# A minibinder for a Lysobacter lipoprotein-sorting protein

A phenylalanine set among aspartates marks this site on the outer membrane lipoprotein-sorting protein of Lysobacter. All structures and outcomes here come from computational prediction and may not match real binding.

Target: MLMRLGALAVLCLAGPLWAGETAGDVADQGLVWVAEYQLHDAQGDRTLVVARDEKRVEYRTPGEPIRAWQQGSDGVVHRQIFPADRKVVVYTPGDLRALGHVVAWPKLSGLVDPTLLDQMQAVGDTRIAGEAAQRYRGAKDGLRIELSWLSTAALPAHYQSGRGKGRFELTLRKLERRAADEAFTATDEYRELDFADIGDMELDPFAKRYILQGF

Starting binder: MSRVEDLRIDFDKPYREIKNKRGQPVRFFRFELGGGRYRLLIRRYRDEDDDLMYYLKVKNKDTGEIRSVEVNAKRLRDEDVRRYVLELIE

The two are predicted to dock like this:
């Protein structure tokens, strides 16, 4: 019995399927979790919007640069996005390592270290912003932790560390799925700058502001 | 200066130095290659295990493509850098 030359048939199929899958995959991959939170910390209250799919997460807070992380083959790329300036400052994975930045994708994408759930006690169910969540209670580093977890979205509906005015607290206000082109900030027309090149741009008004503000 | 075989690096003369989150120096080196088509950026730093690292990043300025390699070495020689750069351009 001869081995078949099915490799030739497989090679012929790969090309057409690839083209069709690319078009279909873009349409199917258009849905992105978008979570709006009220964030409280020592500085007060503000809105945090998190947009996330399987390989990207974007954090948006009014008055701050938009922060984005994207998983790639070489690790996570970080981008700081400045819509008013139409600029993006890019940090490659190696740049982040050189700067000593620890990048933990599960915590970036889920807002909570997933190993924390293993250390907490399930204490019931709740509903927050119309979303069903599992409640957890625990302690870490001497602080009381309250967590309500959305298992489907892998995001918190509520997270609180500590008490009183100095507490850190996230409270979900709205959860939805959006198409990727609506969920993430479009930066196709923005100028991308390597963070190391900004020092060479002494006459550029954006670069001056970036350096002065310590971004 | 524009050809890779002419690349010479003085690792005692970075164009920029900053401190990482561990308070250790990160030293930056840069070169224009291929008539300005490519930019080589080198980061020399110590990682969390105190190993000396060289992060080499080559940007194709015509396409925006970035390719990179990271090397642990006590001393990176010019010929080693040239070899890595040729691989990253290819």

Each mutant is built on the running best, initially the starting binder, and compared with it. All mutations are in the 90-residue binder; residues numbered above 90 are the target's.

## The binder's sheet and loops

Would threonine in place of Ile18 and histidine in place of Tyr45 tighten or loosen the grip on the target?

Prediction: Neither, likely, so the running best stands. On strand 1, Ile18 rests against the target's Leu99, which threonine only grazes. On strand 3, histidine keeps Tyr45's contact with Ala98 but loses Arg97. New salt bridges from binder Arg30 and Arg39 may offset these losses and those of Tyr55.

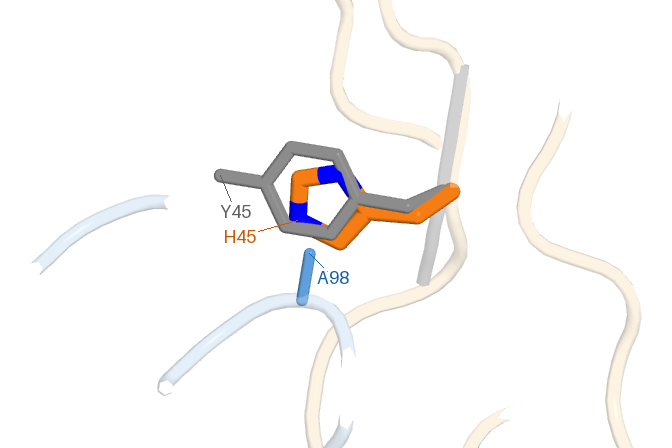
Histidine in place of Tyr45 near Ala98, with the old side chain gray, the new orange and target residues blue. Throughout, dashed lines are the polar contacts of just the one model drawn; the text follows the consensus of the predictions, so the two can differ.

Do isoleucine in place of Phe28 and lysine in place of Arg77 tend to improve or spoil binding?

Prediction: They tend to improve it, and this mutant becomes the running best. Strand 2 gives up Phe28's contacts with the target's Phe195 and Ala196, and loop position 77 has no lasting contact either way. Binder Tyr15 gains a hydrogen bond to Asp200, and Arg43 reaches Ala98. Removing the ring may let the sheet settle, though neither mutation is tested alone.

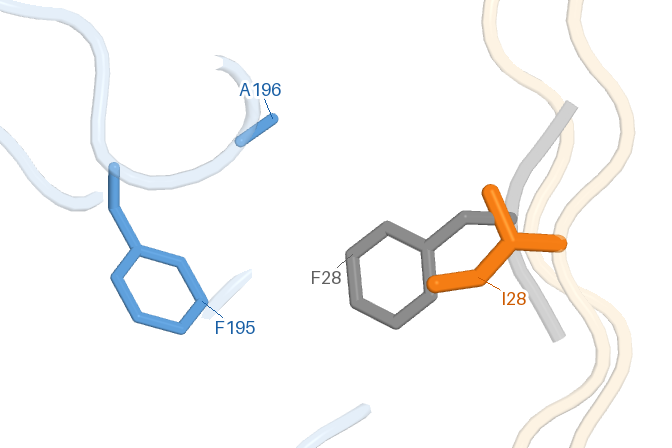
Isoleucine in place of Phe28, with target Phe195 and Ala196.

Imagine methionine in place of Asn20, lysine in place of Arg39 and tyrosine in place of Glu70. How would affinity compare?

Prediction: Far lower, with no reliable placement on the target. In the running best, Asn20 touches Leu99, Arg39 pairs with Asp194 and Asp197, and Glu70 pairs with Arg97. Disturbing these together may explain the drop.

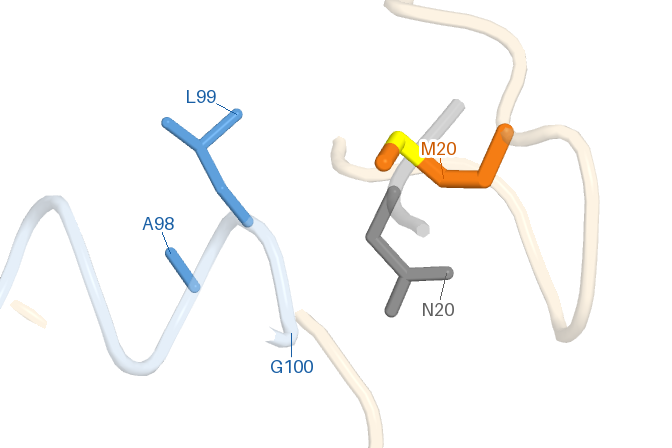
Methionine in place of Asn20, overlaid on the earlier pose beside target Ala98, Leu99 and Gly100.

Valine in place of Ile9, isoleucine in place of Val81 and glutamine in place of Glu90: keep or toss?

Prediction: Either; binding looks unaffected, and the running best stays. These loop and helix positions make no lasting target contact before or after.

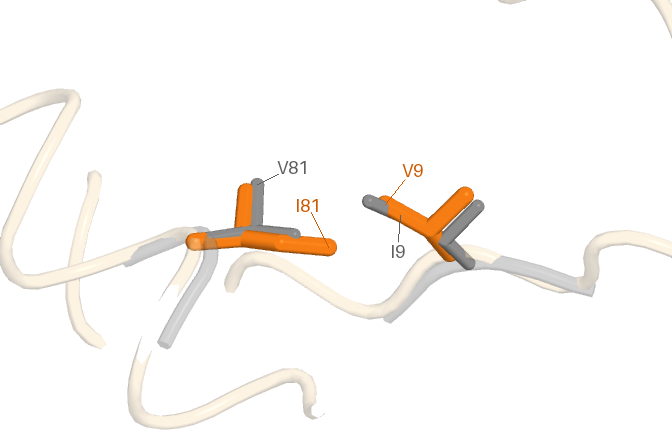
Valine in place of Ile9 and isoleucine in place of Val81, with no target residue near enough to draw.

Would arginine in place of Lys21 and threonine in place of Glu70 tighten or loosen the grip?

Prediction: Probably neither, and they are not carried forward. Loop position 21 still touches the target's Gly100 and His101 and keeps its backbone hydrogen bond to Leu99, which needs no particular side chain. Threonine on strand 5 merely brushes Arg97, so that salt bridge seems dispensable here.

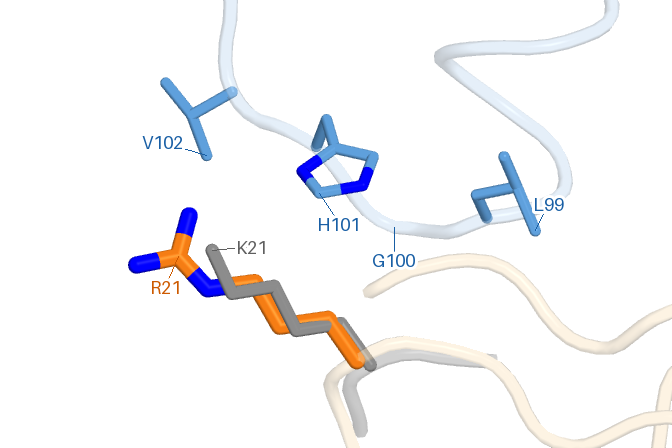
Arginine in place of Lys21, with target Leu99, Gly100 and His101.

## The middle strands and their neighbors

Do histidine in place of Arg43, lysine in place of Tyr55 and alanine in place of Lys59 help or harm binding?

Prediction: They harm it greatly, leaving the binder's position uncertain. Arg43 and Lys59 normally pair with the target's Asp95 and Asp197, while Tyr55 hydrogen-bonds to Thr92 and covers Gly94. Histidine and alanine are poor partners for aspartate, and lysine offers no flat ring; any of these may contribute.

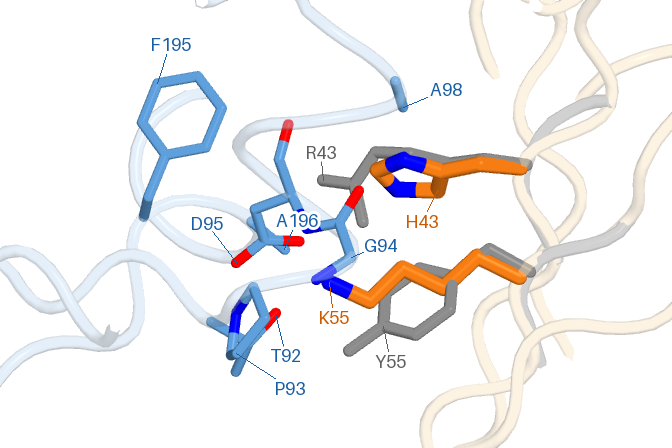
Lysine in place of Tyr55 and histidine in place of Arg43, overlaid on the earlier pose near target Thr92, Gly94 and Asp95.

Suppose a mutant has tyrosine in place of Leu41, arginine in place of Tyr54 and serine in place of Asp78. How would affinity compare?

Prediction: Far higher, making this the running best. On strand 3, Leu41 touches only the target's Ala196; tyrosine lies across Asp194, Ala196 and Asp197 and hydrogen-bonds to Asp197. The pose shifts, bringing binder Ile28 against Phe195 and letting Asn20 bond to Ala98's backbone. Positions 54 and 78 stay out of contact, so the tyrosine, whose ring and hydroxyl suit this partly polar patch, is the likeliest contributor, though it is not isolated.

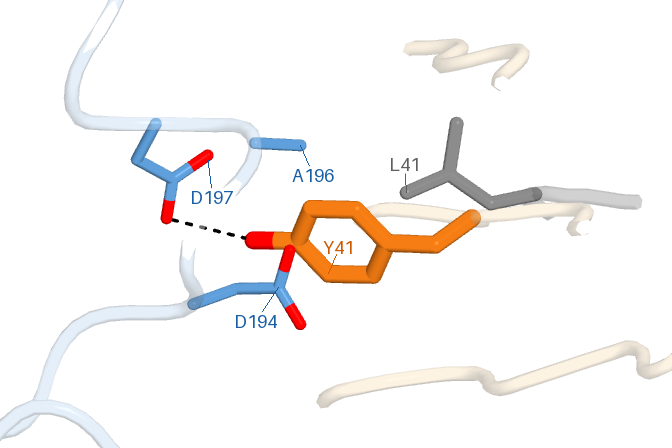
Tyrosine in place of Leu41, with target Asp194, Ala196 and Asp197.

Alanine in place of Ile28 and serine in place of Tyr45: keep or toss?

Prediction: Toss; binding worsens sharply and no dependable pose emerges. Both side chains shrink, probably leaving gaps at the target's Phe195 and at Arg97 and Ala98. Histidine, tolerated earlier at 45, at least keeps a ring.

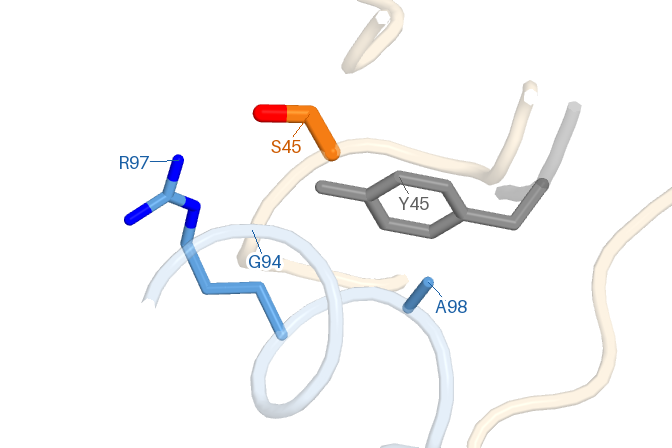
Serine in place of Tyr45, overlaid on the earlier pose near target Arg97 and Ala98.

Would histidine in place of Tyr55 and aspartate in place of Glu70 tighten or loosen the grip?

Prediction: Loosen it, so the running best holds. On strand 4, histidine still touches the target's Gly94 but loses tyrosine's hydrogen bonds to Thr92 and the Gly94 backbone. Aspartate keeps the Arg97 salt bridge, yet the binder shifts and loses contacts with Ala98 and Gly100. Shorter reach at either position could be responsible.

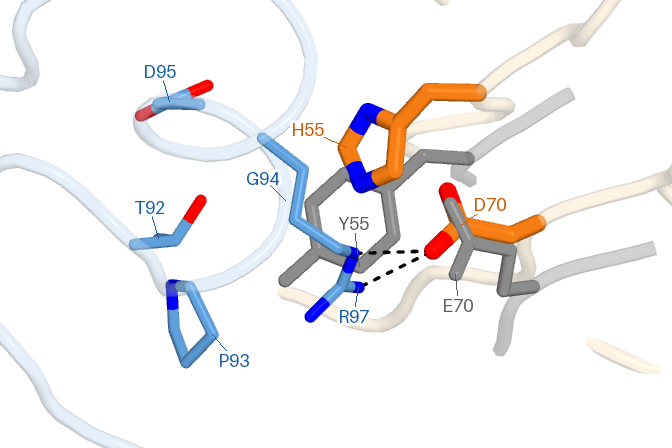
Histidine in place of Tyr55 and aspartate in place of Glu70, with target Thr92, Gly94 and Arg97.

## The outer strands and adjoining positions

Do leucine in place of Ile18 and asparagine in place of Glu70 tend to improve or spoil binding?

Prediction: They spoil it badly. The binder moves, and position 18 trades the target's Phe195 for Phe215. Asparagine hydrogen-bonds to Arg97 and Gly94, but the bonds to Ala98, Leu99 and Asp200 vanish. Threonine was tolerated at both positions earlier; the contacts do not explain the difference.

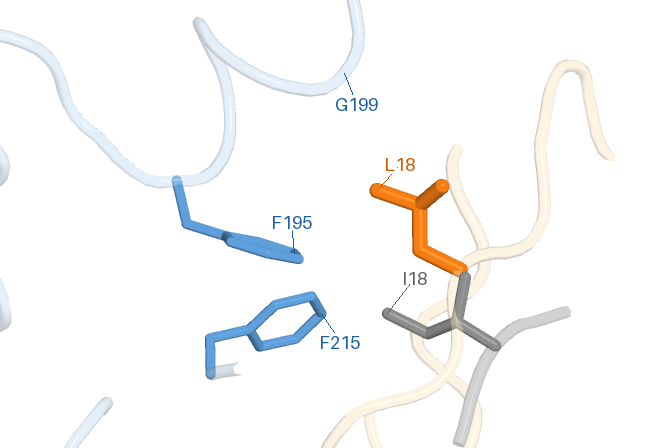
Leucine in place of Ile18, with target Phe195, Gly199 and Phe215.

Picture lysine in place of Ile18, histidine in place of Arg30 and asparagine in place of Tyr55. How would affinity compare?

Prediction: Far lower, with no convincing arrangement. The mutations put a charge where Ile18 meets the target's Phe195, remove the arginine that pairs with Asp197 and Asp200, and take the ring off Gly94. Their effects cannot be separated.

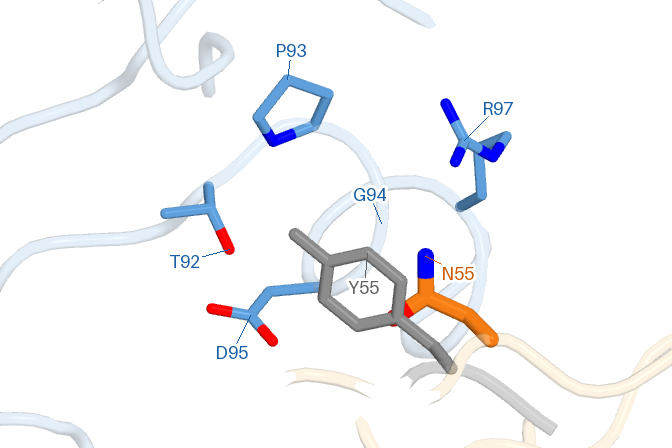
Asparagine in place of Tyr55, overlaid on the earlier pose near target Thr92, Gly94 and Asp95.

Histidine in place of Arg16 and tyrosine in place of Asn20: keep or toss?

Prediction: Toss; binding is much weaker. Position 16 loses only a faint contact. Tyrosine abandons Asn20's hold on the target's Ala98 and Leu99 for Phe215, and binder Lys21 loses its backbone bond as the pose shifts. Together with the methionine mutant, this suggests that position 20 suits a small polar residue.

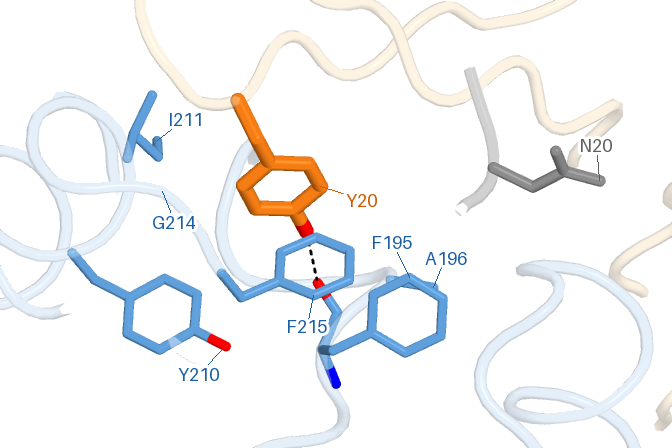
Tyrosine in place of Asn20, with target Phe195 and Phe215.

Would valine in place of Ile28 and alanine in place of Glu70 tighten or loosen the grip?

Prediction: Loosen it greatly, with no trustworthy pose. Valine may fall short of the target's Phe195, and alanine cannot pair with Arg97. That pairing was expendable earlier, which casts suspicion on valine, though the pose has since changed.

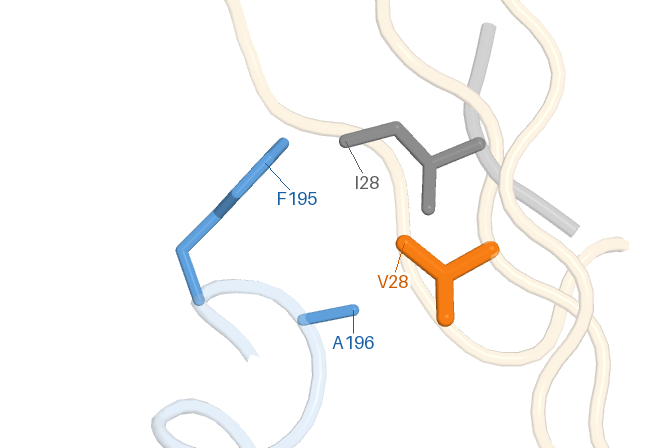
Valine in place of Ile28, overlaid on the earlier pose beside target Phe195 and Ala196.

Do aspartate in place of Tyr15 and phenylalanine in place of Arg22 help or harm binding?

Prediction: They harm it severely. Aspartate loses Tyr15's hydrogen bond to the target's Asp200 and may be repelled by it. Loop position 22 goes from skimming Arg97 and Gly100 to skimming Phe215, and the shifted binder loses its bonds to the Ala98 and Leu99 backbone.

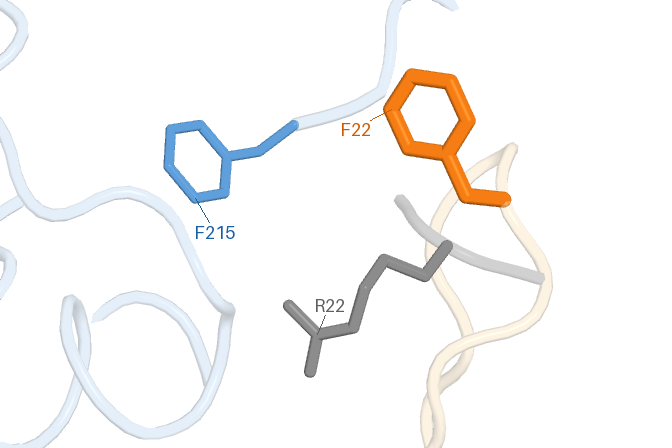
Phenylalanine in place of Arg22, with target Phe215.

Imagine glutamine in place of Arg22 and histidine in place of Arg30. How would affinity compare?

Prediction: Far lower. Histidine offers a hydrogen bond to the target's Asp200 where arginine formed salt bridges with Asp197 and Asp200. Glutamine just reaches His101, and binder Ile18 and Asn20 slide toward Phe215. Losing positive charge against an acidic surface is a plausible cause.

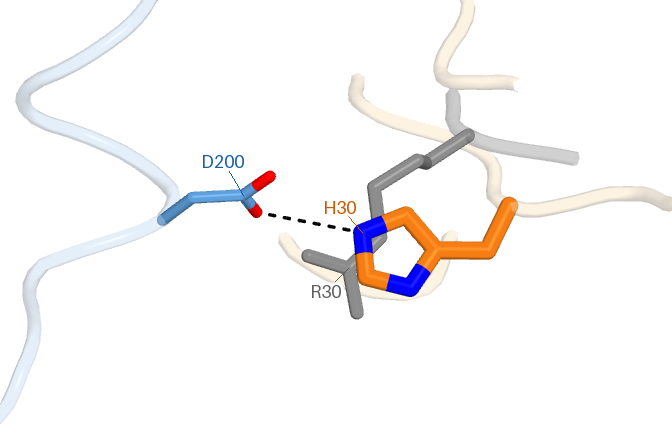
Histidine in place of Arg30, with target Asp200.

## The whole interface

The best design overall carries Ile28, Tyr41, Arg54, Lys77 and Ser78, and is predicted to bind far better than the start.

Final binder: MSRVEDLRIDFDKPYREIKNKRGQPVRIFRFELGGGRYRLYIRRYRDEDDDLMRYLKVKNKDTGEIRSVEVNAKRLKSEDVRRYVLELIE

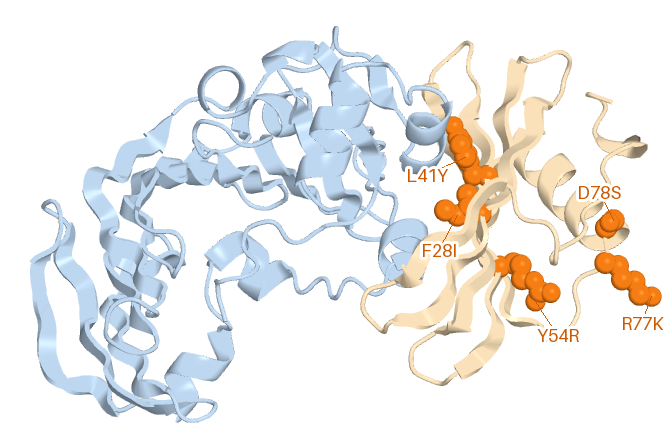
The final complex, target pale blue and binder pale orange, with side chains that differ from the start as orange spheres.

The predictions favor a positively charged sheet, with binder Arg30, Arg39, Arg43 and Lys57 facing the target's Asp95, Asp194, Asp197 and Asp200. They favor tyrosines at 15, 41 and 55 for hydrogen bonds to Asp200, Asp197 and Thr92, and a ring at 45 over Ala98. Isoleucines at 18 and 28 meet Phe195, while compact Asn20 and the backbone of residue 21 hold Ala98 and Leu99.

They disfavor mutants that shrink Ile28 or Tyr55, put serine at 45, enlarge Asn20, replace Arg22 or Arg30, or draw the binder toward Phe215. Because the mutations come in groups, each single-position preference remains an inference.